Designing a helical minibinder against a DUF3006 domain protein, one change at a time

The target is a DUF3006 domain-containing protein from Bacillota, and the sequence shown may be only one domain of it. The binder is a 91-residue minibinder built mostly from four helices.

Target sequence: MKAVIDRWEGEYAVLDIQGKIANIKKDQIPPDAREGDVLVKKHGQWMVDRKSSEKIKQETDHLADELWED

Starting binder sequence: SEKMAATRQRLMIKVLKRLREEYEGRNKYLAKIFEEILKKVEADFNAGRYPKSWSEVREFFEGKLSILAQLEFLREMKKDMKKYEEEEAKQ

Backbone model:
Amino acid sequence: MKAVIDRWEGEYAVLDIQGKIANIKKDQIPPDAREGDVLVKKHGQWMVDRKSSEKIKQETDHLADELWED
Amino acid sequence: SEKMAATRQRLMIKVLKRLREEYEGRNKYLAKIFEEILKKVEADFNAGRYPKSWSEVREFFEGKLSILAQLEFLREMKKDMKKYEEEEAKQ
């Protein structure tokens, strides 16, 4: 199961899980996770998927630059 | 160019309408967010205000769409822009 960290709100991470929003306490999130990171749940624990996180950010930036090219 | 900025805004409206409709049966929370963004984008378009950069477009999404939802929006924009460019090439 994959999720994306949308933002931080107080003691919670706001996660996007397949289009649905869930509020998860920060102590359940890896301390190295940042907004926009992809998380995977393994054995009941959320872990950062760095490869997926990098790909999403790169594709988002690439498409934005293509579409709003000066 | 102002023509390309207006074209992008027309495509944004089309994409936002399509995503709102798609999510109405899947995720009513996300469909409502697309509806809210669509209203703001349409108001700016009707007033002749067109975003010139991704930074300006992101202001419509700020605090509302996850990066995954933004990526889905951008993928749909790419599809529609490609179709627009193909139609222009036929003329």
């Amino acid at each position: 199961m994959k999720a994306v960290i949308d933002r931080w709100e107080g003691e919670y991470a706001v996660l996007d899980i397949q289009g649905k929003i869930a509020n998860i306490k920060k102590d359940q999130i890896p301390p190295d996770a940042r907004e926009g990171d992809v998380l995977v749940k393994k054995h009941g624990q959320w872990m950062v998927d760095r490869k997926s996180s990098e790909k999403i950010k790169q594709e988002t930036d690439h498409l934005a630059d293509e579409l709003w090219e000066d | 160019s102002e023509k390309m900025a207006a074209t992008r805004q027309r495509l944004m409206i089309k994409v936002l309408k399509r995503l709102r409709e798609e999510y109405e049966g899947r995720n009513k929370y996300l469909a409502k967010i697309f509806e809210e963004i669509l209203k703001k984008v349409e108001a700016d378009f009707n007033a002749g205000r067109y975003p010139k950069s991704w930074s300006e477009v992101r202001e419509f999404f700020e605090g509302k769409l996850s990066i995954l939802a933004q990526l889905e929006f951008l993928r749909e924009m790419k599809k529609d822009m490609k179709k627009y460019e193909e139609e222009e090439a036929k003329q």

The target's site combines strands (including V4, D6, R7, D16, I21 and G36), helices (I56 through L67) and a loop running from W68 to D70. It offers greasy patches at V4, I56, L63, L67 and W68, among many acids: D6, D16, E59, D61, D65, E66 and D70. At the start, binder helix 4 covers much of the greasy surface, while helices 1 and 3 reach W68. Every structure and every effect on binding described here comes from a prediction model; these are reasoned guesses, not laboratory measurements. Each trial is compared with the parent sequence, meaning the best design so far.

1. What happens if N27A, L30K and I67V are made together, in the loop after helix 1, in helix 2 and at the start of helix 4? The trio is predicted to be harmless, neither better nor worse than the parent sequence, which stays. N27's side chain had bonded to the backbone of target G19, and A27 loses that. K30 gains a salt bridge with target D16, while V67 keeps G36 but loses I56. The gain and losses may offset each other, though the trial cannot separate them.

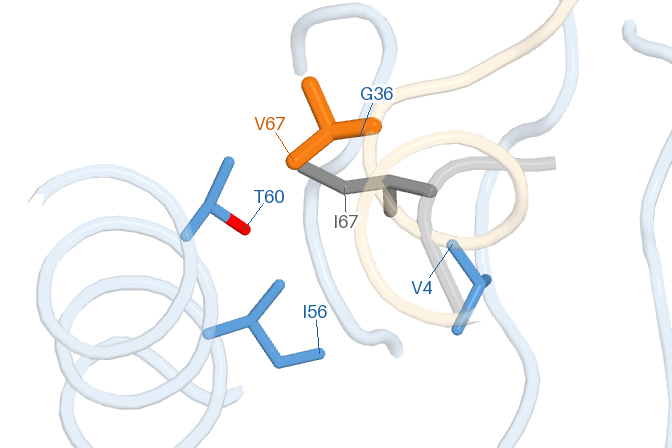
Close-up of I67V, with the old side chain in gray, the new one in orange and target residues V4, G36, I56 and T60 in blue. Each close-up shows one of several predicted models, with close polar atoms joined by dashes; some don't hold up in repeat predictions, and the text doesn't count them.

2. Does M12 in helix 1, which lies against target W68, tolerate M12L? By the score the two are level, so M12 remains. L12 no longer makes steady contact with W68, yet nothing is lost overall. Other binder residues, W54 and V57 among them, also touch that ring, which may be why.

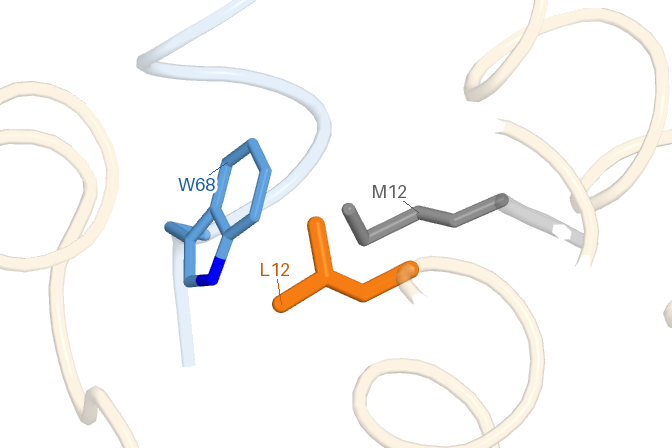
Close-up of M12L beside target W68.

3. Can W54 in helix 3 become a charged residue, in W54R made with E24K and A31S? The calculation sees no real difference, and the parent sequence is kept. W54 packs on target A64 and W68; R54 gives up W68 but forms salt bridges with D65 and D70. Arginine's positive charge plausibly compensates for the lost aromatic contact. K24 and S31 touch nothing on the target, as before.

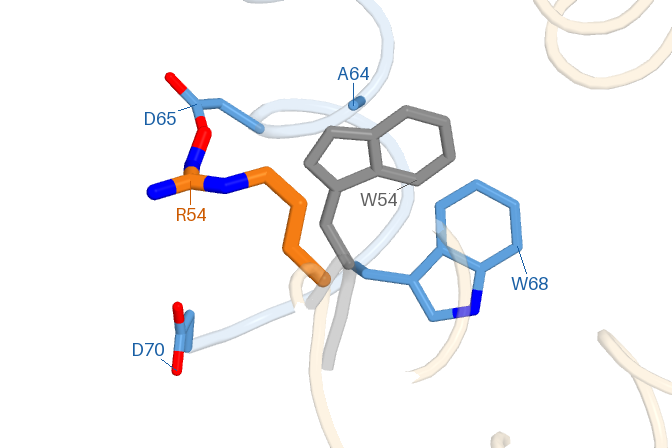
Close-up of W54R, with the old binder laid onto the new pose, near target A64, D65, W68 and D70.

4. What if the loop residue N27 gains a negative charge, as N27D? This change is favored by the calculation, and D27 enters the parent sequence. The bond to G19's backbone disappears; D27 instead pairs with target R7 and packs on I21, despite sitting near the like-charged D6. Its neighbor R26 now forms a salt bridge with D16 and packs on G19. These new charge pairs probably outweigh the awkward closeness to D6.

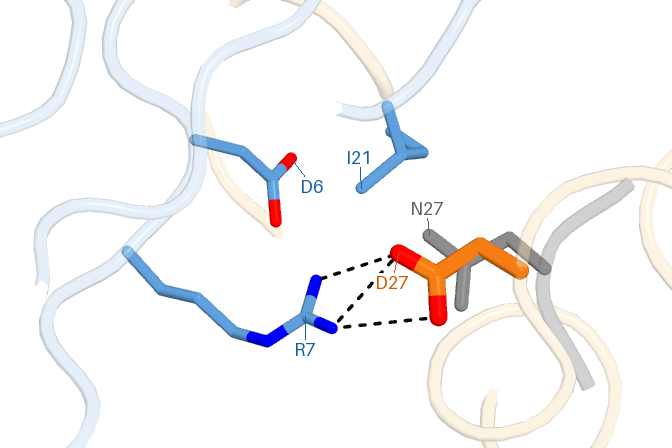
Close-up of N27D, with the old binder laid onto the new pose, near target D6, R7 and I21.

5. Would a proline suit the loop just before helix 3, as S53P? It is predicted to be harmless but no help, so S53 stays. The serine only grazes target W68, whereas P53 packs on D70. Elsewhere, R8 loses its bond to the backbone of L67 and M77 loses its packing there. The contacts shift about without clearly explaining the tie.

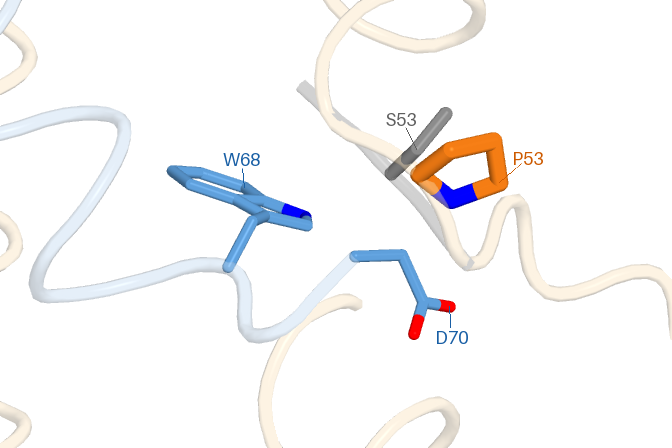
Close-up of S53P near target W68 and D70.

6. How does W54R do on its own, now that D27 is in place? It neither gains nor loses by the score, and W54 is retained. R54 trades packing on A64 and W68 for a salt bridge with D65, and nearby R58 picks up one with D61. Again, new charge pairing may roughly balance the lost aromatic surface; R8's bond to the L67 backbone also goes.

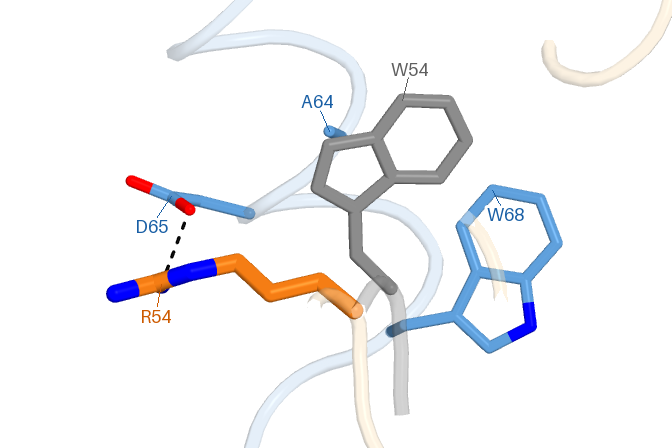
Close-up of W54R near target A64, D65 and W68.

7. Could position 27 be greasy instead, as D27I? The change is disfavored by the calculation, and D27 stays. I27 makes no steady contact with the target, so the salt bridge with R7 and the packing on I21 both vanish. R26 also loses D16 and G19, although R58 gains contacts with A64, D65 and W68. An uncharged, greasy side chain probably cannot replace what D27 does among charged neighbors.

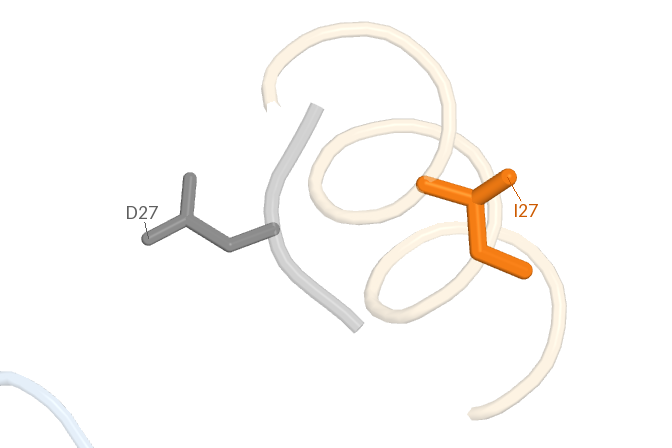
Close-up of D27I, with the old binder laid onto the new pose and no target residue near enough to be drawn.

8. What does L30Q do in helix 2, where the leucine merely brushes target D6 and R7? It is superior by the score, and Q30 joins D27 in the parent sequence. The direct contact hardly changes: Q30 just grazes R7. A polar side chain may simply be more at ease than leucine beside charged residues. The contacts themselves offer little explanation.

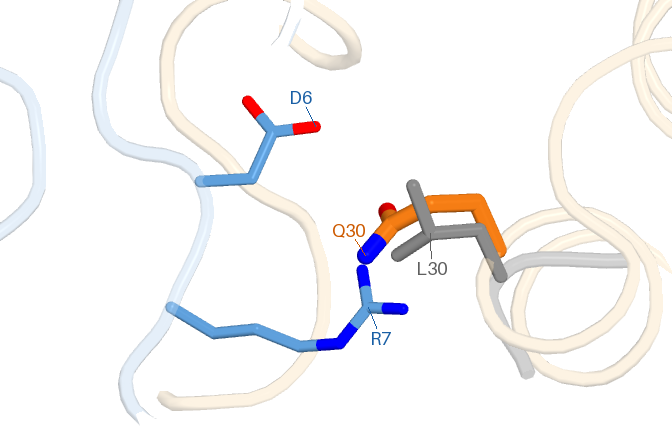
Close-up of L30Q near target D6 and R7.

9. What if S1Q, D27E and M77Q are combined, touching the first residue, the loop and helix 4? The set is predicted to be very harmful, and none of it is kept. In the parent sequence, S1's backbone bonds to D70, D27 pairs with R7, and M77 packs on L67 and W68. The model cannot settle on a trustworthy placement for the variant, so its contacts cannot be read, nor the blame assigned to any one change.

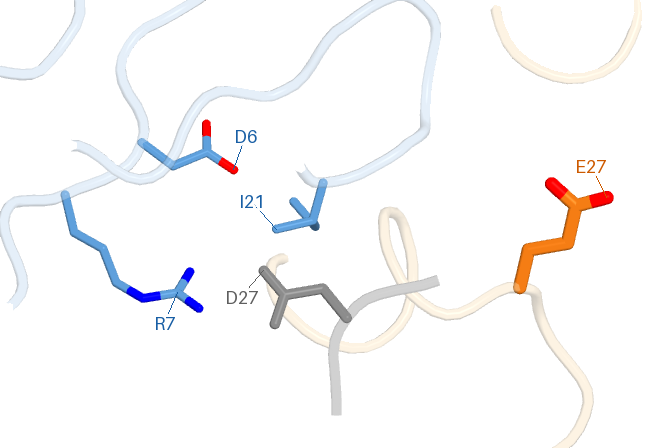
Close-up of D27E, with the variant laid onto the earlier design's pose, near target D6, R7 and I21.

10. What follows from reversing the charge at the end of helix 1, with R26E? By the score it is far inferior, and R26 stays. The arginine forms a salt bridge with target D16 and packs on G19; E26 only skims G19 and I21. Putting a negative charge where a positive one paired with an acid likely turns attraction into repulsion.

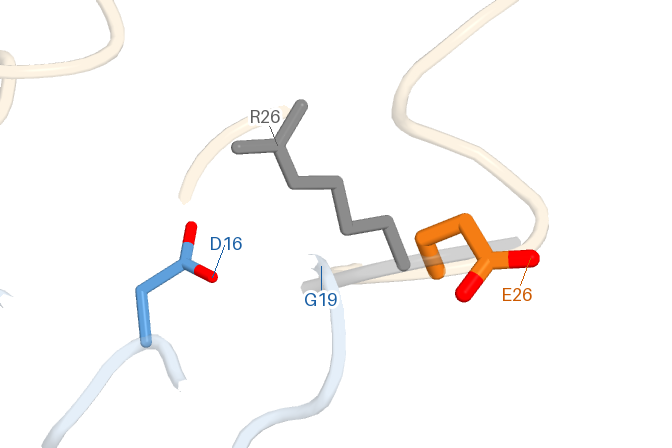
Close-up of R26E near target D16 and G19.

11. Is L71 in helix 4 replaceable by its isomer, as L71I? The calculation disfavors it, so L71 remains. Leucine packs on target E59, while I71 only lightly meets I56 and T60. Some neighboring contacts thin out too, including L74 on A64. Since both side chains are equally greasy, the difference probably lies in shape.

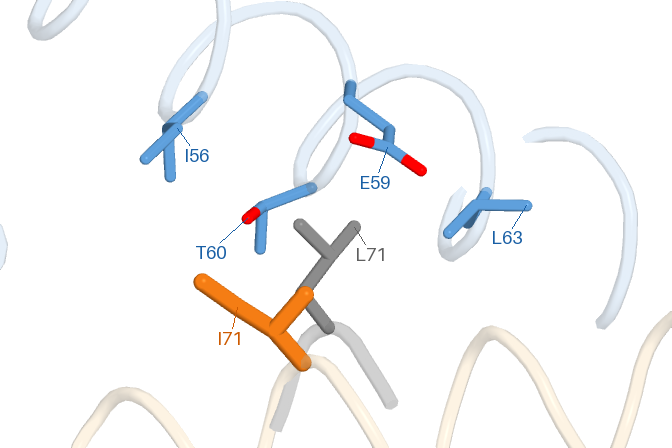
Close-up of L71I near target I56, E59, T60 and L63.

12. If a negative charge is one option at position 26, what about a small neutral residue, R26T? This is predicted to be harmful, and the arginine is kept. T26 has no steady contact with the target, so both the salt bridge with D16 and the packing on G19 are gone. Threonine is shorter and uncharged, which likely accounts for the loss.

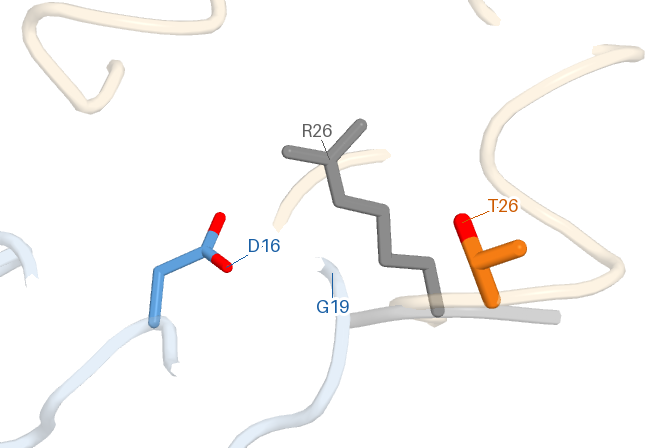
Close-up of R26T near target D16 and G19.

13. Can helix 4 take a positive charge at L68R, next to target V4 and D16? The score barely moves, and L68 stays. R68 still packs on both residues and adds a salt bridge with D16. On paper that looks like a gain, and the contacts do not show why it brings no predicted benefit.

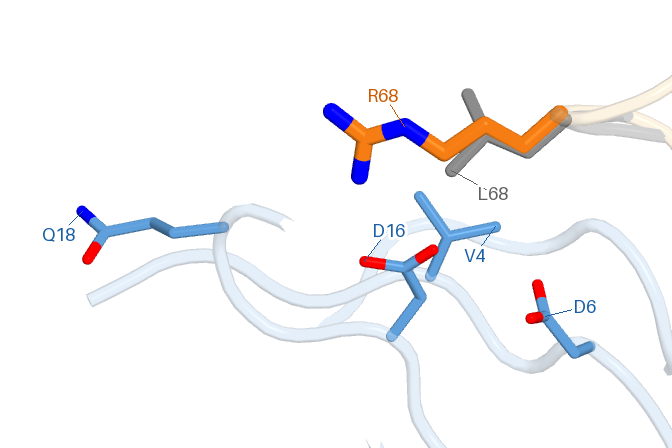
Close-up of L68R near target V4, D6, D16 and Q18.

14. Does Y29 in helix 2 need its hydroxyl, or will Y29F do? The change is predicted to be harmless, with no advantage, so the tyrosine stays. Both side chains pack on target R7. The shared aromatic ring, rather than the hydroxyl, probably provides what matters here.

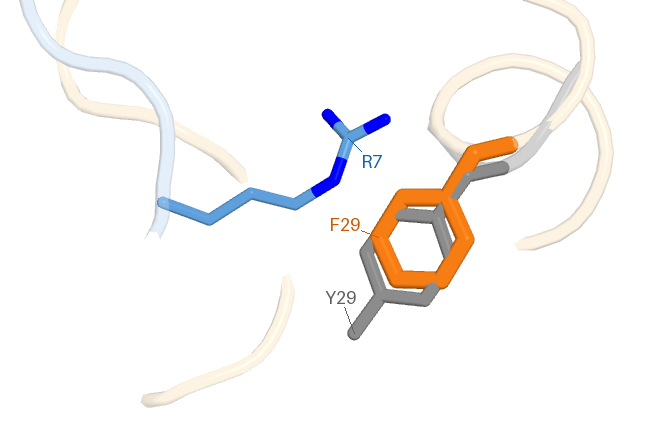
Close-up of Y29F near target R7.

15. Does W54R fare differently once Q30 is present beside D27? This time it is favored by the calculation, and R54 enters the parent sequence. It gives up W68 but keeps A64, forms salt bridges with D65 and D70, and bonds to D70 through its own backbone; R58 also pairs with D61. A positive charge plausibly suits this acidic corner, but why the same change only tied earlier remains unclear.

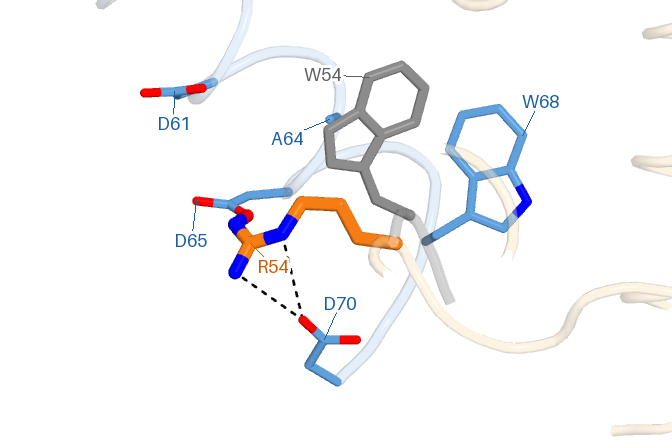
Close-up of W54R near target D61, A64, D65, W68 and D70.

16. What if R8Q, R26Y and R75M remove three positive charges at once, two in helix 1 and one in helix 4? The combination is inferior by the score and is dropped. Q8 swaps packing on W68 for a bond to L67's backbone. Y26 still bonds to D16 and packs on G19 and I21, but without a salt bridge. M75 loses its salt bridge with E59 and merely grazes L63. Lost charge pairing is a likely common thread, though no single change can be blamed.

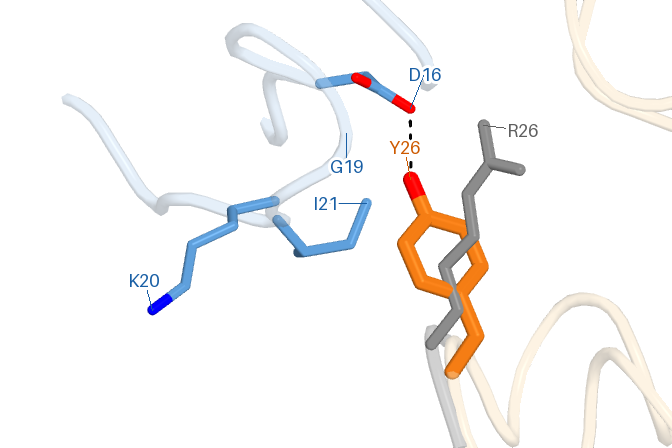
Close-up of R26Y near target D16, G19, K20 and I21.

17. Does E24K matter, on helix 1 but away from the target? It makes no notable difference, and E24 stays. Neither side chain has steady contact with the target, which fits the flat result.

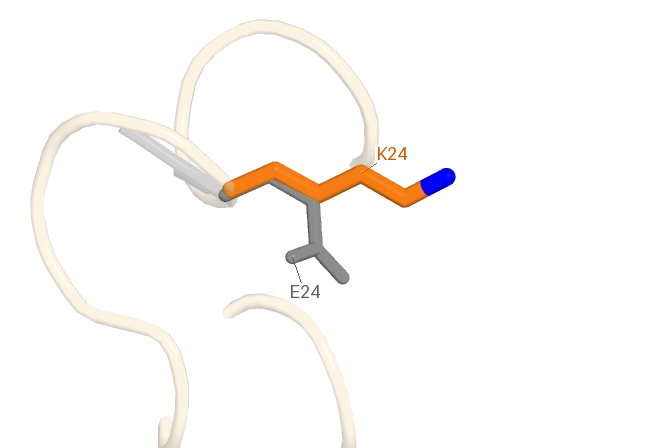
Close-up of E24K, with no target residue near enough to be drawn.

18. What if the loop returns to asparagine, as D27N, alongside A43E in helix 2 and P51A in the loop before helix 3? The group is predicted to be helpful, and all three changes are carried forward. N27 gives up the salt bridge with R7 but bonds to D6 and still packs on I21, now without a like charge near D6. Q30 also bonds to D6. E43 touches nothing on the target, and A51 grazes W68 just as P51 did. The relief at D6 may contribute, but the three cannot be separated.

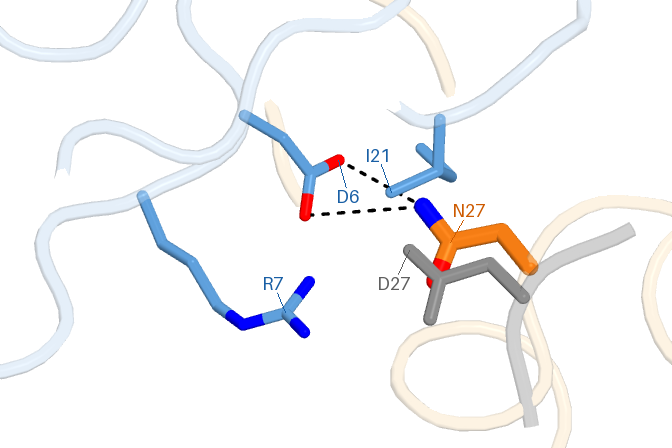
Close-up of D27N near target D6, R7 and I21.

19. How much of I67, at the start of helix 4, is needed, judging by I67A? The calculation calls it even, and I67 is kept. A67 still packs on G36 but loses I56 and T60, and R54 loses its salt bridge with D70. The remaining contacts of helix 4 may cover for the smaller side chain.

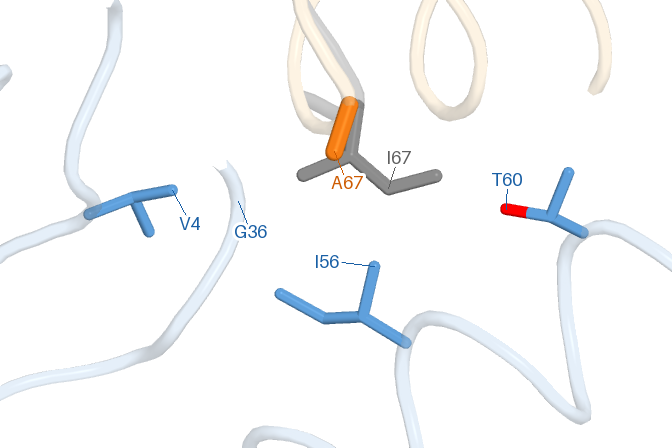
Close-up of I67A near target V4, G36, I56 and T60.

The overall best is therefore the parent sequence that came out of the D27N, A43E and P51A trial. It differs from the start by L30Q, A43E, P51A and W54R, with position 27 back to asparagine, and the calculation places it far ahead of the starting design.

Final binder sequence: SEKMAATRQRLMIKVLKRLREEYEGRNKYQAKIFEEILKKVEEDFNAGRYAKSRSEVREFFEGKLSILAQLEFLREMKKDMKKYEEEEAKQ

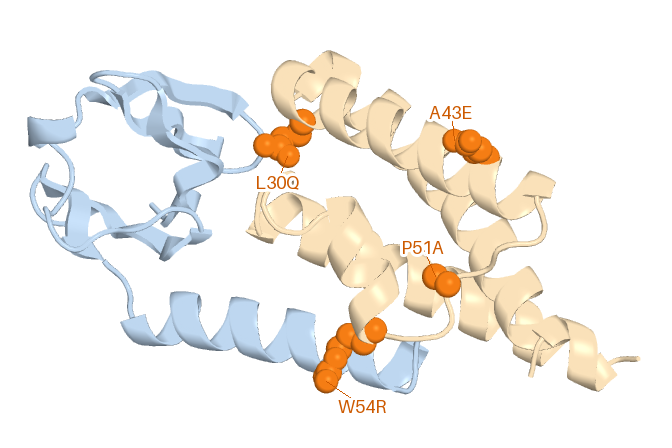
The whole final complex, with the target in pale blue, the binder in pale orange and the side chains that differ from the start shown as orange spheres.

What does this target want from a binder? The predictions favor positive charge set against its acids. R26 is the clearest case: it pairs with D16, and glutamate or threonine there is disfavored, as is tyrosine within a group of changes. At position 54, arginine facing D65 and D70 is never worse than tryptophan and is better in one background. R75 and K78 pair with E59 and E66, though neither was tested alone.

Near D6 and R7, polar side chains look best. Position 27 accepts asparagine or aspartate but not isoleucine, and glutamine is favored over leucine at position 30. Across helix 4, greasy side chains cover I56, T60, L63, L67 and W68. There L71 appears to need leucine's shape, while positions 67 and 68 are more forgiving, as are M12 and Y29 elsewhere.

The predictions advise against placing a negative charge opposite D16, a greasy residue at position 27, or a branched substitute at position 71. They also urge caution about removing several interface contacts at once, since such groups can fail without revealing which change is responsible.